# Mutating a minibinder against a bacterial DUF262 protein

The target is a bacterial DUF262 domain-containing protein.

Target sequence: MTTLSEHQDLILEEIAKARQEIKTDGYDMSVGEIISLYNTDEIKLDPEFQRLFRWKDHQKTKLIESILIGIPIPEIFVAQKDDGTWHVVDGVQRLSTIIQLVGSLKDYPELTLTSCKYIPHLEGKKWVDLPLKIQREFRKIKIKN

Starting minibinder: HLTFDEERERYLKRFEREYNDLFKKFVEESKPSKRLIKIFLDMFKDEFEYLREQFEELKKALQ

Folding the sequences together gives this model.
């Protein structure tokens, strides 16, 4: 049976191998900035669309795997309100998945990664189970808006 | 005023166009391996099929 520490080392190896296949530069807004703006209510997810267009767990996991590997994700589009807050027009499922992973999504439990196909040792893991290096790198990943 | 079916098709076409543009940029700038291209295309396929299913569920719920 593989221990948590051994799983973290294997996760790092799988990510490193996948990243060797990609030569991409960063994005416009970091994951960390998006989470911060969400936590301060500066970016708002439209609850009606999020309620009606919920991804299944395997789709959420595939997005997270893709981000960790460095596969580009589509742009996020927001509309600015008169009070300066941003309402997400497109990309609600992608943003909510990222926010859910780190445990910050209101009214939702943290995401448990399942059906992992590209980074197998992520199976059954949560944010806190990821290597600290990966957590820090994930927050620095840029997402174009 | 758009009908439900017209709004669905407008959204799906925008989604497909966005992904096609992202794909072209990904291939041209990053020159990814065949494996990574497959991962990208699998993600697009799953999202597109999921969106079509969600629009069908929404249509039933609104009836």
């Amino acid at each position: 049976m593989t221990t948590l520490s051994e799983h973290q080392d294997l996760i790092l190896e799988e990510i490193a191998k996948a990243r060797q296949e990609i030569k991409t530069d960063g994005y416009d807004m970091s994951v960390g900035e998006i989470i911060s703006l969400y936590n301060t209510d500066e970016i708002k997810l439209d609850p009606e669309f999020q309620r009606l267009f919920r991804w299944k767990d395997h789709q959420k996991t595939k997005l997270i795997e893709s981000i960790l590997i460095g596969i580009p994700i589509p742009e996020i589009f927001v509309a600015q309100k008169d009070d300066g807050t941003w309402h997400v027009v497109d990309g609600v499922q992608r943003l909510s998945t990222i926010i859910q992973l780190v445990g910050s999504l209101k009214d939702y439990p943290e995401l448990t990664l399942t059906s992992c196909k590209y980074i197998p040792h992520l199976e059954g893991k949560k944010w806190v189970d990821l290597p600290l290096k990966i957590q820090r790198e994930f927050r620095k990943i840029k997402i174009k808006n | 005023h758009l009908t439900f079916d017209e709004e669905r098709e407008r959204y799906l076409k925008r989604f497909e166009r966005e992904y096609n543009d992202l794909f072209k940029k990904f291939v041209e700038e990053s020159k990814p391996s065949k494996r990574l291209i497959k991962i990208f295309l699998d993600m697009f396929k799953d999202e597109f099929e999921y969106l079509r299913e969600q629009f069908e569920e929404l249509k039933k719920a609104l009836q």

All structures here are computed, and each outcome is judged from the predicted interface rather than measured.

## Around target I69, I71 and P72

Step 1 makes R35F, L36K and Y50A in the binder's second helix, and predicted binding is stronger. The starting design cannot be placed reliably on the target, whereas this one can. K36 lies against target A18, I22, I69 and I71 and hydrogen bonds to the A18 backbone, using both lysine's greasy stem and its polar tip. F35 only grazes target Y118, as A50 does target Q59. No single mutation can take the credit, and all three go into the parent, the best design so far.

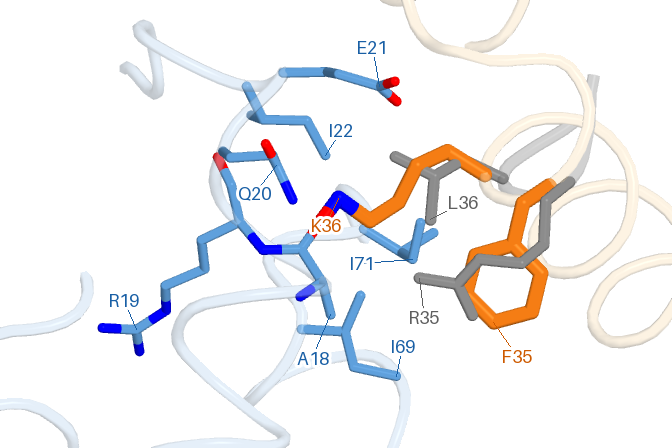
L36K and R35F near target A18, I22, I69 and I71, with old side chains gray, new ones orange and target residues blue. Throughout, dashed lines are the polar contacts of just the one model drawn; the text goes by what most predictions agree on, which may be fewer bonds.

Step 2 pairs F26W in helix 1 with D46A in helix 2, and the modelled interaction gets stronger. W26 keeps the old ring's contacts with target I71 and P72 but leaves I22. A46 still rests on target K62, without the salt bridge. Those losses hardly explain a gain, so the benefit may lie nearby, where F35 settles onto target Y118 and I39 onto target S66. Both mutations are kept.

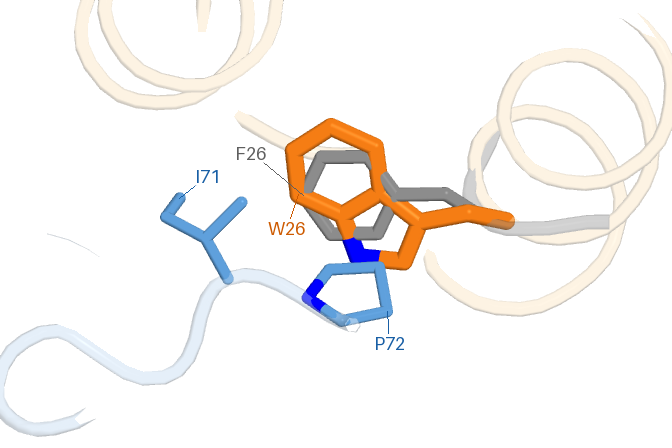
F26W beside target I71 and P72, with the old binder laid onto the new pose.

Step 3, with K38P, A50M and F55Y in helix 2, is predicted to weaken binding. M50 makes fuller contact with target W55 and Q59 than alanine did, P38 removes a positive charge near target K117, and position 55 stays off the target. However, E18, F35 and K36 lose contact with target P74, Y118 and I71, respectively. Proline lacks the backbone NH that a helix relies on, so distortion is a plausible cause. The parent stays.

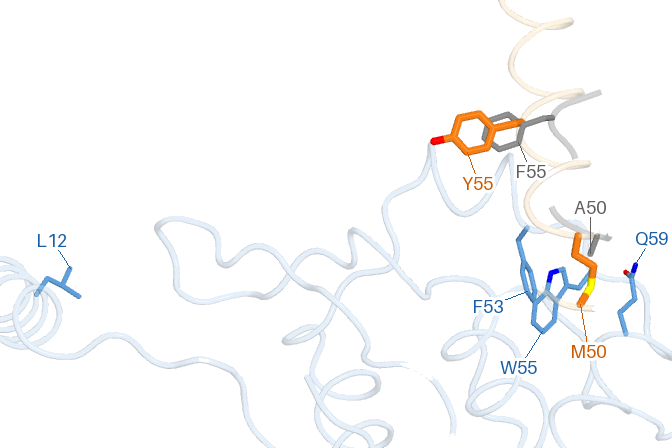
A50M and F55Y with target L12, F53, W55 and Q59.

## Target P74 and its surroundings

Step 4 puts E18Y and W26Y into helix 1, and predicted binding is weaker. Y18 keeps target P74, adds F77 and a hydrogen bond to the E75 backbone, and removes an acid near target D90. Y26 touches the same target residues as tryptophan, I71 and P72. These contacts do not explain the decline, though the smaller ring at 26 may cover them less well. Neither mutation is kept.

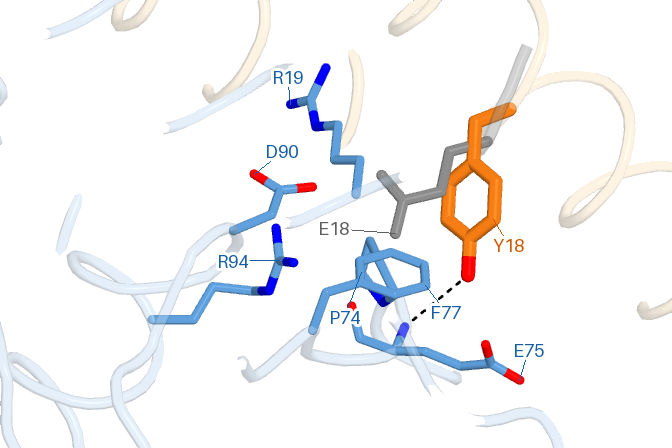
E18Y among target P74, E75, F77 and D90.

In step 5, Y19A and L22Y in helix 1 come with L62S in helix 2, and the modelled interaction gets much weaker. The binder no longer has a dependable placement. In the parent, Y19 leans on target P74, L22 spans target P72, I73 and P74, and L62 makes no lasting contact. Shrinking one helix 1 side chain while enlarging its neighbour could spoil the fit against this nonpolar loop. All three are dropped.

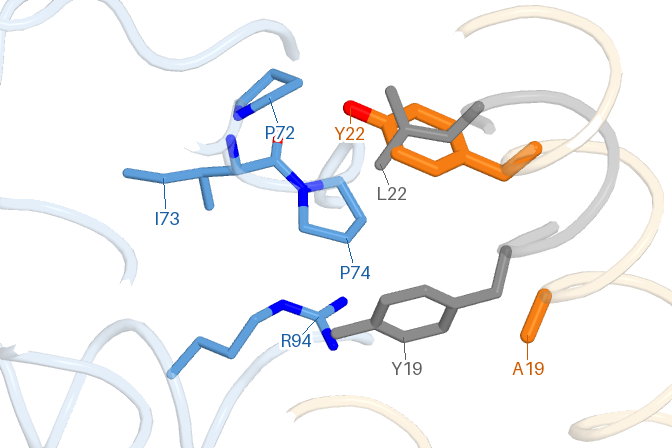
L22Y and Y19A with target P72, I73, P74 and R94.

Step 6 tries E18Q and A50G, and predicted binding is essentially unchanged. Q18 stays on target P74 without bringing a negative charge close to D90. G50 gives up a faint touch on target W55 while still brushing Q59, which gains a hydrogen bond from binder E53. Relief of repulsion might be offset by glycine's poor helix propensity, or both effects may be negligible. The parent is retained.

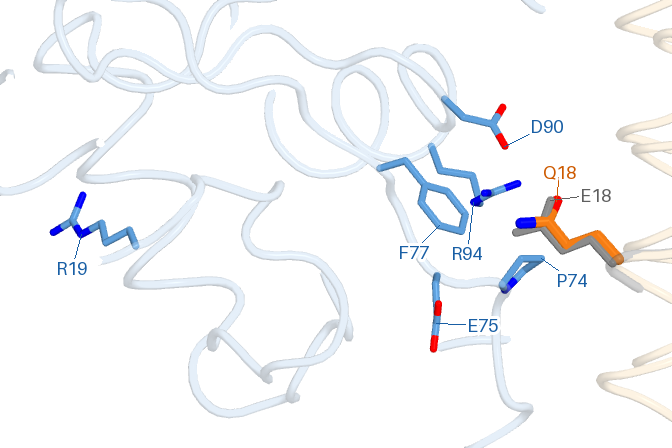
E18Q near target P74, E75, F77 and D90.

## Along helix 2, from target Y118 to F53

Step 7 combines F35I, I39Y and D42E early in helix 2 and is predicted to weaken binding. I35 loses the contact that phenylalanine had with target Y118. Y39 holds target I71 and Y118 but loses S66 and I69. E42 preserves the salt bridge to target K117, yet neither rests on nor hydrogen bonds to Y118 as aspartate did. This patch seems sensitive to shape and reach even when charge is conserved. The set is discarded.

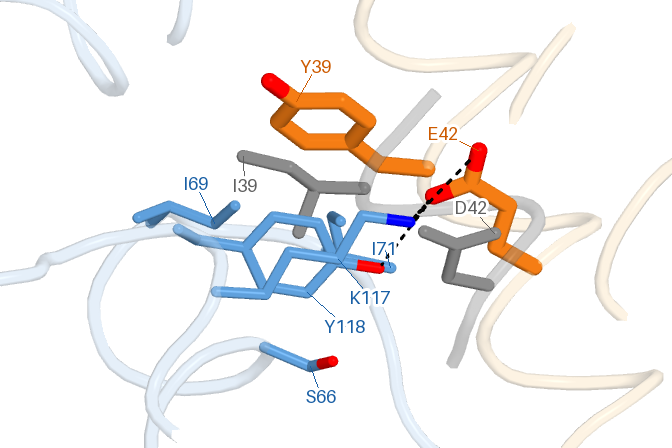
I39Y and D42E with target S66, I69, I71, K117 and Y118.

With Y19P in helix 1 and L51M in helix 2, step 8 makes predicted binding far weaker. The parent's Y19 sits on target P74 and its L51 on target F53, but the variant's placement is too uncertain to assign contacts. A proline inside helix 1 is the natural suspect, although methionine's share is unknown. Neither carries forward.

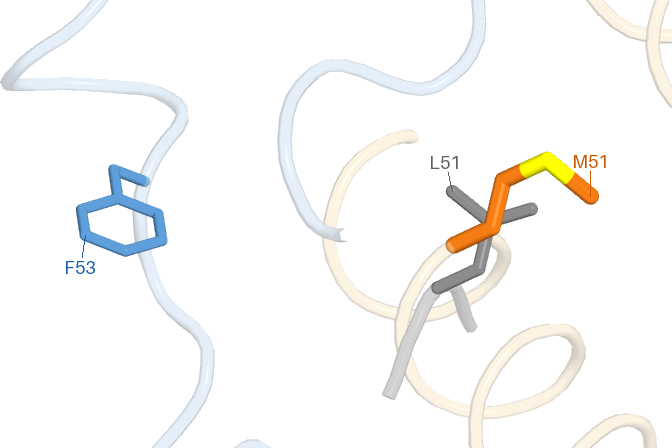
L51M next to target F53.

Step 9 brings back E18Q, now with M43L in helix 2, and the modelled interaction strengthens. Methionine lay against target S66, I71 and I73, whereas leucine engages K62 and L63 on the target helix. Q18 removes the like charge near target D90 and only skims that region, while F35 slips off target Y118. Since E18Q brought no gain alongside A50G, a better fit of branched leucine is the likelier explanation, though it is not tested alone. Both join the parent.

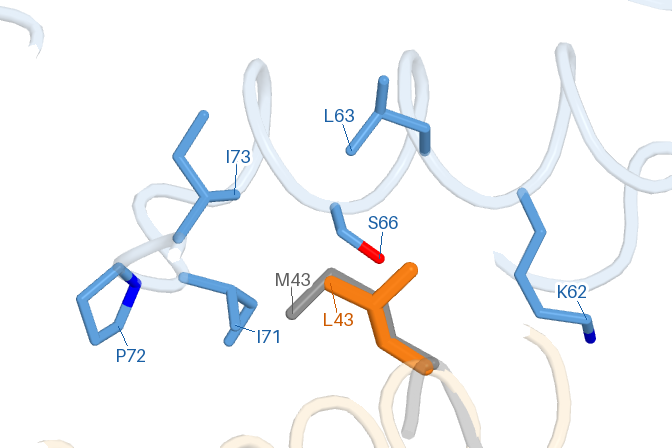
M43L among target K62, L63, S66, I71 and I73.

Step 10 changes helix 2 with K38Q, I39V and E57K, and predicted binding is stronger. Q38 lightly touches target Y118 and removes a positive charge beside K117. V39 reaches target S66, I69, I71 and Y118 just as isoleucine did, and position 57 now grazes target L52. Meanwhile F35 beds onto target I69 and Y118, and A50 onto W55. Less repulsion and less bulk may let the helix seat more closely. All three are adopted.

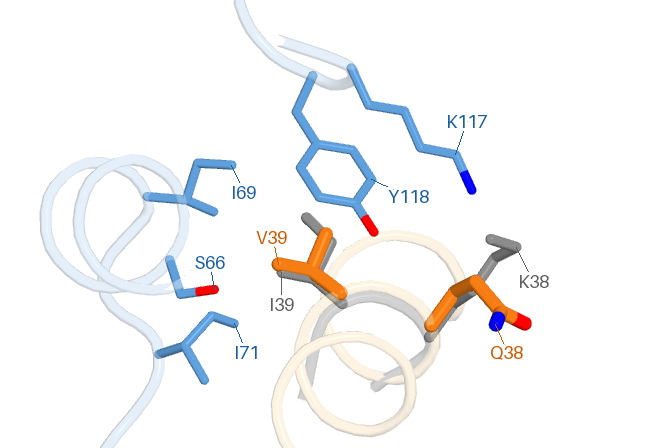
I39V and K38Q with target S66, I69, I71, K117 and Y118.

## The target stretch from L52 to Q59

Step 11 introduces Y11F in helix 1 and E49P, E53Q and Q54Y in helix 2, and the modelled interaction weakens sharply. F11 meets target D90 but lacks the hydroxyl for the old hydrogen bond. Q53 loses the salt bridge to target K56. Y54 scarcely reaches target F53, where glutamine both packed and bonded to the backbone. P49 loses light contacts with target H58 and Q59 and may bend the helix. Any of these could contribute, and the parent stands.

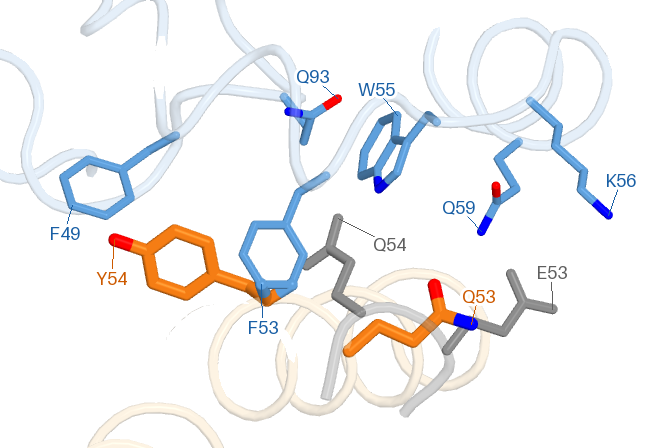
Q54Y and E53Q near target F53, W55, K56 and Q59.

Step 12, Y19L with Q54F, leaves predicted binding about where it was. Leucine takes over tyrosine's contact with target P74, suggesting that position 19 need not be aromatic. F54 trades the backbone hydrogen bond for broader nonpolar contact with target F49, L52 and F53. F44 gains target P74, but L22, K36 and D42 lose packing against target I73, I71 and Y118, respectively. Gains and losses may cancel, and the pair is not kept.

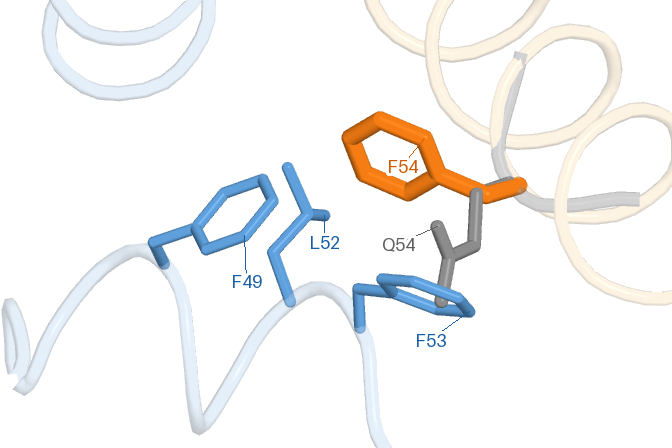
Q54F with target F49, L52 and F53, the old binder superimposed on the new pose.

Step 13 makes R14K in helix 1 plus K34E, K45A and Q54K in helix 2, and is predicted to strengthen binding. Positions 14, 34 and 45 have no persistent target contact before or after. K54 stays against target F53 without glutamine's hydrogen bond, so that bond appears dispensable. Elsewhere, D42 meets target K62, A46 meets target Q59, and E49 hydrogen bonds to that same glutamine. The benefit may therefore be indirect, perhaps through altered surface charge or helix stability. All four carry forward.

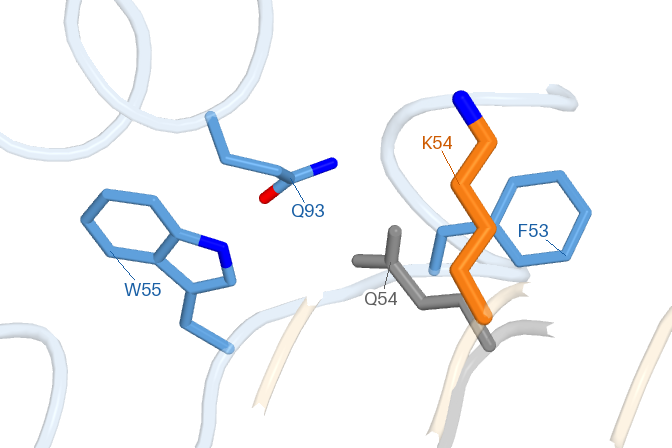
Q54K beside target F53, W55 and Q93.

In step 14, R10M and F15L in helix 1 accompany E53D in helix 2, and the modelled interaction gets stronger. Position 10 remains off the target, and L15 gives up a marginal contact with target R94. The shorter D53 no longer lies along target K56 but keeps both its salt bridge there and the hydrogen bond to Q59. Q18 exchanges contact with target P74 for a hydrogen bond to D90. Better polar geometry is a possible reason, though the contacts do not settle it. This becomes the parent.

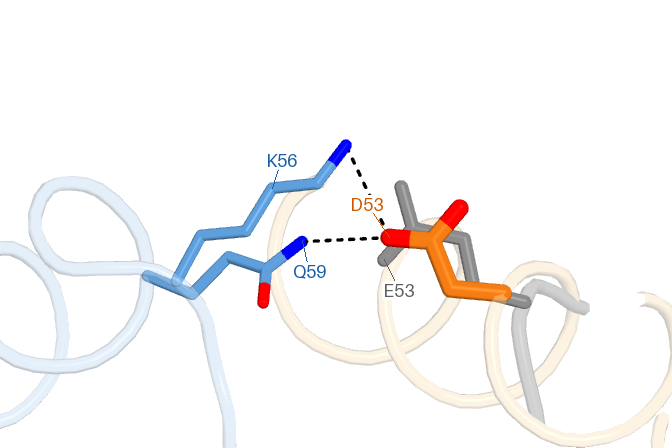
E53D with target K56 and Q59.

Step 15 places E47Q, A50N and L58H in helix 2, and predicted binding is much weaker. Q47 stays on target W55 and hydrogen bonds to it, but loses glutamate's packing and salt bridge with target R94. N50 leaves target W55 for glancing contacts with F53 and Q59, and H58 loses leucine's hold on target F53. New contacts from F4, Y11 and K14 do not compensate. Losing a charge pair and nonpolar cover for the target's rings probably explains the drop. None is kept.

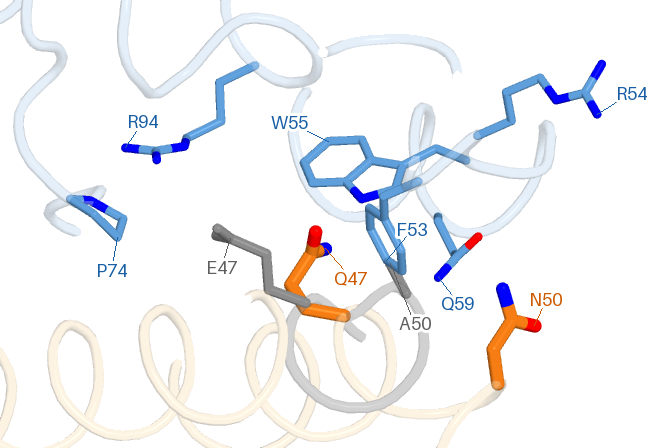
E47Q and A50N among target F53, W55, Q59 and R94.

## The target surface from K62 to P72

Step 16 makes F40L and L43A in helix 2 and is predicted to weaken binding greatly. L40 reaches target I71 but no longer P72. Where leucine covered target K62, L63 and S66, A43 merely brushes S66. K36, D42 and K57 also lose contacts with target I69, K62 and L52, respectively. The smaller side chains likely leave the middle of the interface underfilled, despite new polar contacts from K14 and Q38. The parent is unchanged.

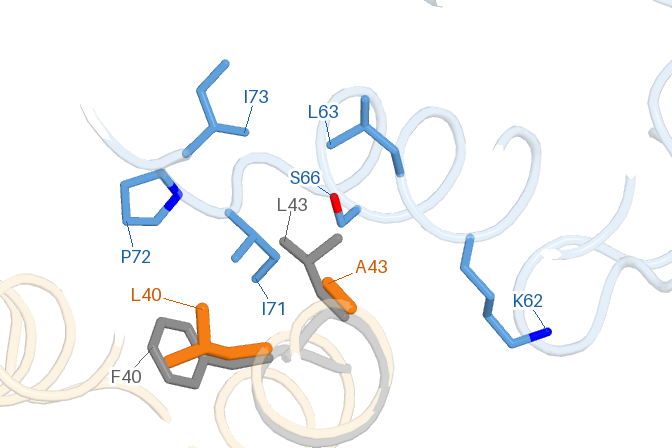
L43A and F40L with target K62, L63, S66, I71 and P72.

Step 17 applies F35K, K36L and V39I near the start of helix 2, and the modelled interaction gets far weaker. K35 loses the ring's contacts with target I69 and Y118, L36 keeps target I71 but not I69, and I39 loses target S66. Farther along, A46 and E49 lose their contacts with target Q59, and E49 its bond to H58, suggesting that the helix shifts. Positions 36 and 39 revert to their starting residues here, but their effects cannot be separated from F35K. The set is rejected.

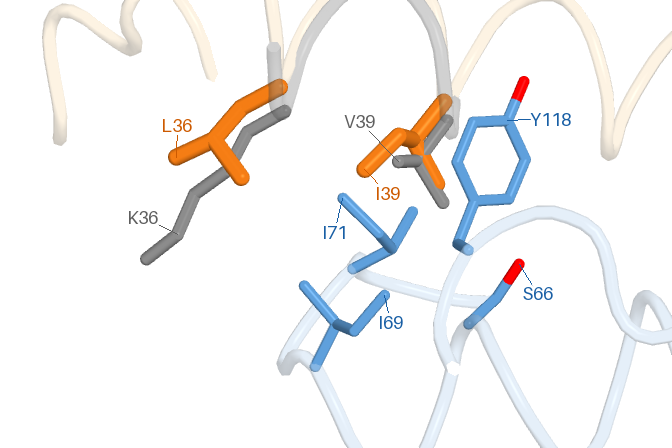
V39I and K36L near target S66, I69, I71 and Y118.

## The interface as a whole

The best design comes from step 14, and its predicted binding is far stronger than that of the start, with a confidently modelled interface.

Final sequence: HLTFDEEREMYLKKLERQYNDLFKKWVEESKPSEFKIQVFLDLFAAEFEALRDKFEKLKKALQ

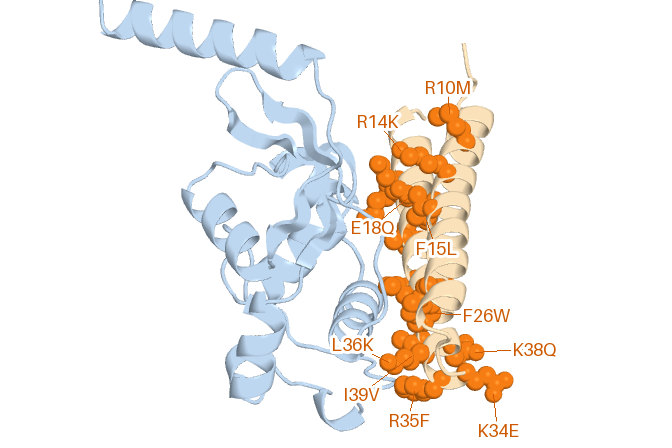
The whole final complex, with the target pale blue, the binder pale orange and side chains that differ from the start as orange spheres.

Because the mutations come in groups, preferences at single positions are inferences. The predictions favor a well-filled nonpolar centre. On helix 1, that means tyrosine or leucine at 19, leucine at 22 and tryptophan at 26 over the target's I71 to P74 loop. On helix 2, it means aromatic F35, long-stemmed K36 and compact V39 around target I69, with F40 on target I71 and P72 and L43 against target K62, L63 and S66. Small alanines suit 46 and 50, while K54, K57 and L58 lay hydrocarbon against target F53.

Around that centre, they favor acids at binder positions 42, 47 and 53, facing target K117, R94 and K56, with E49 hydrogen bonding to target H58 and Q59. Neutral glutamines at 18 and 38 avoid like charges near target D90 and K117.

The predictions argue against prolines within either helix, shrinking 40 and 43 together, removing the ring at 35, placing a bulky ring at 39, and neutralizing the acids that pair with the target's basic residues.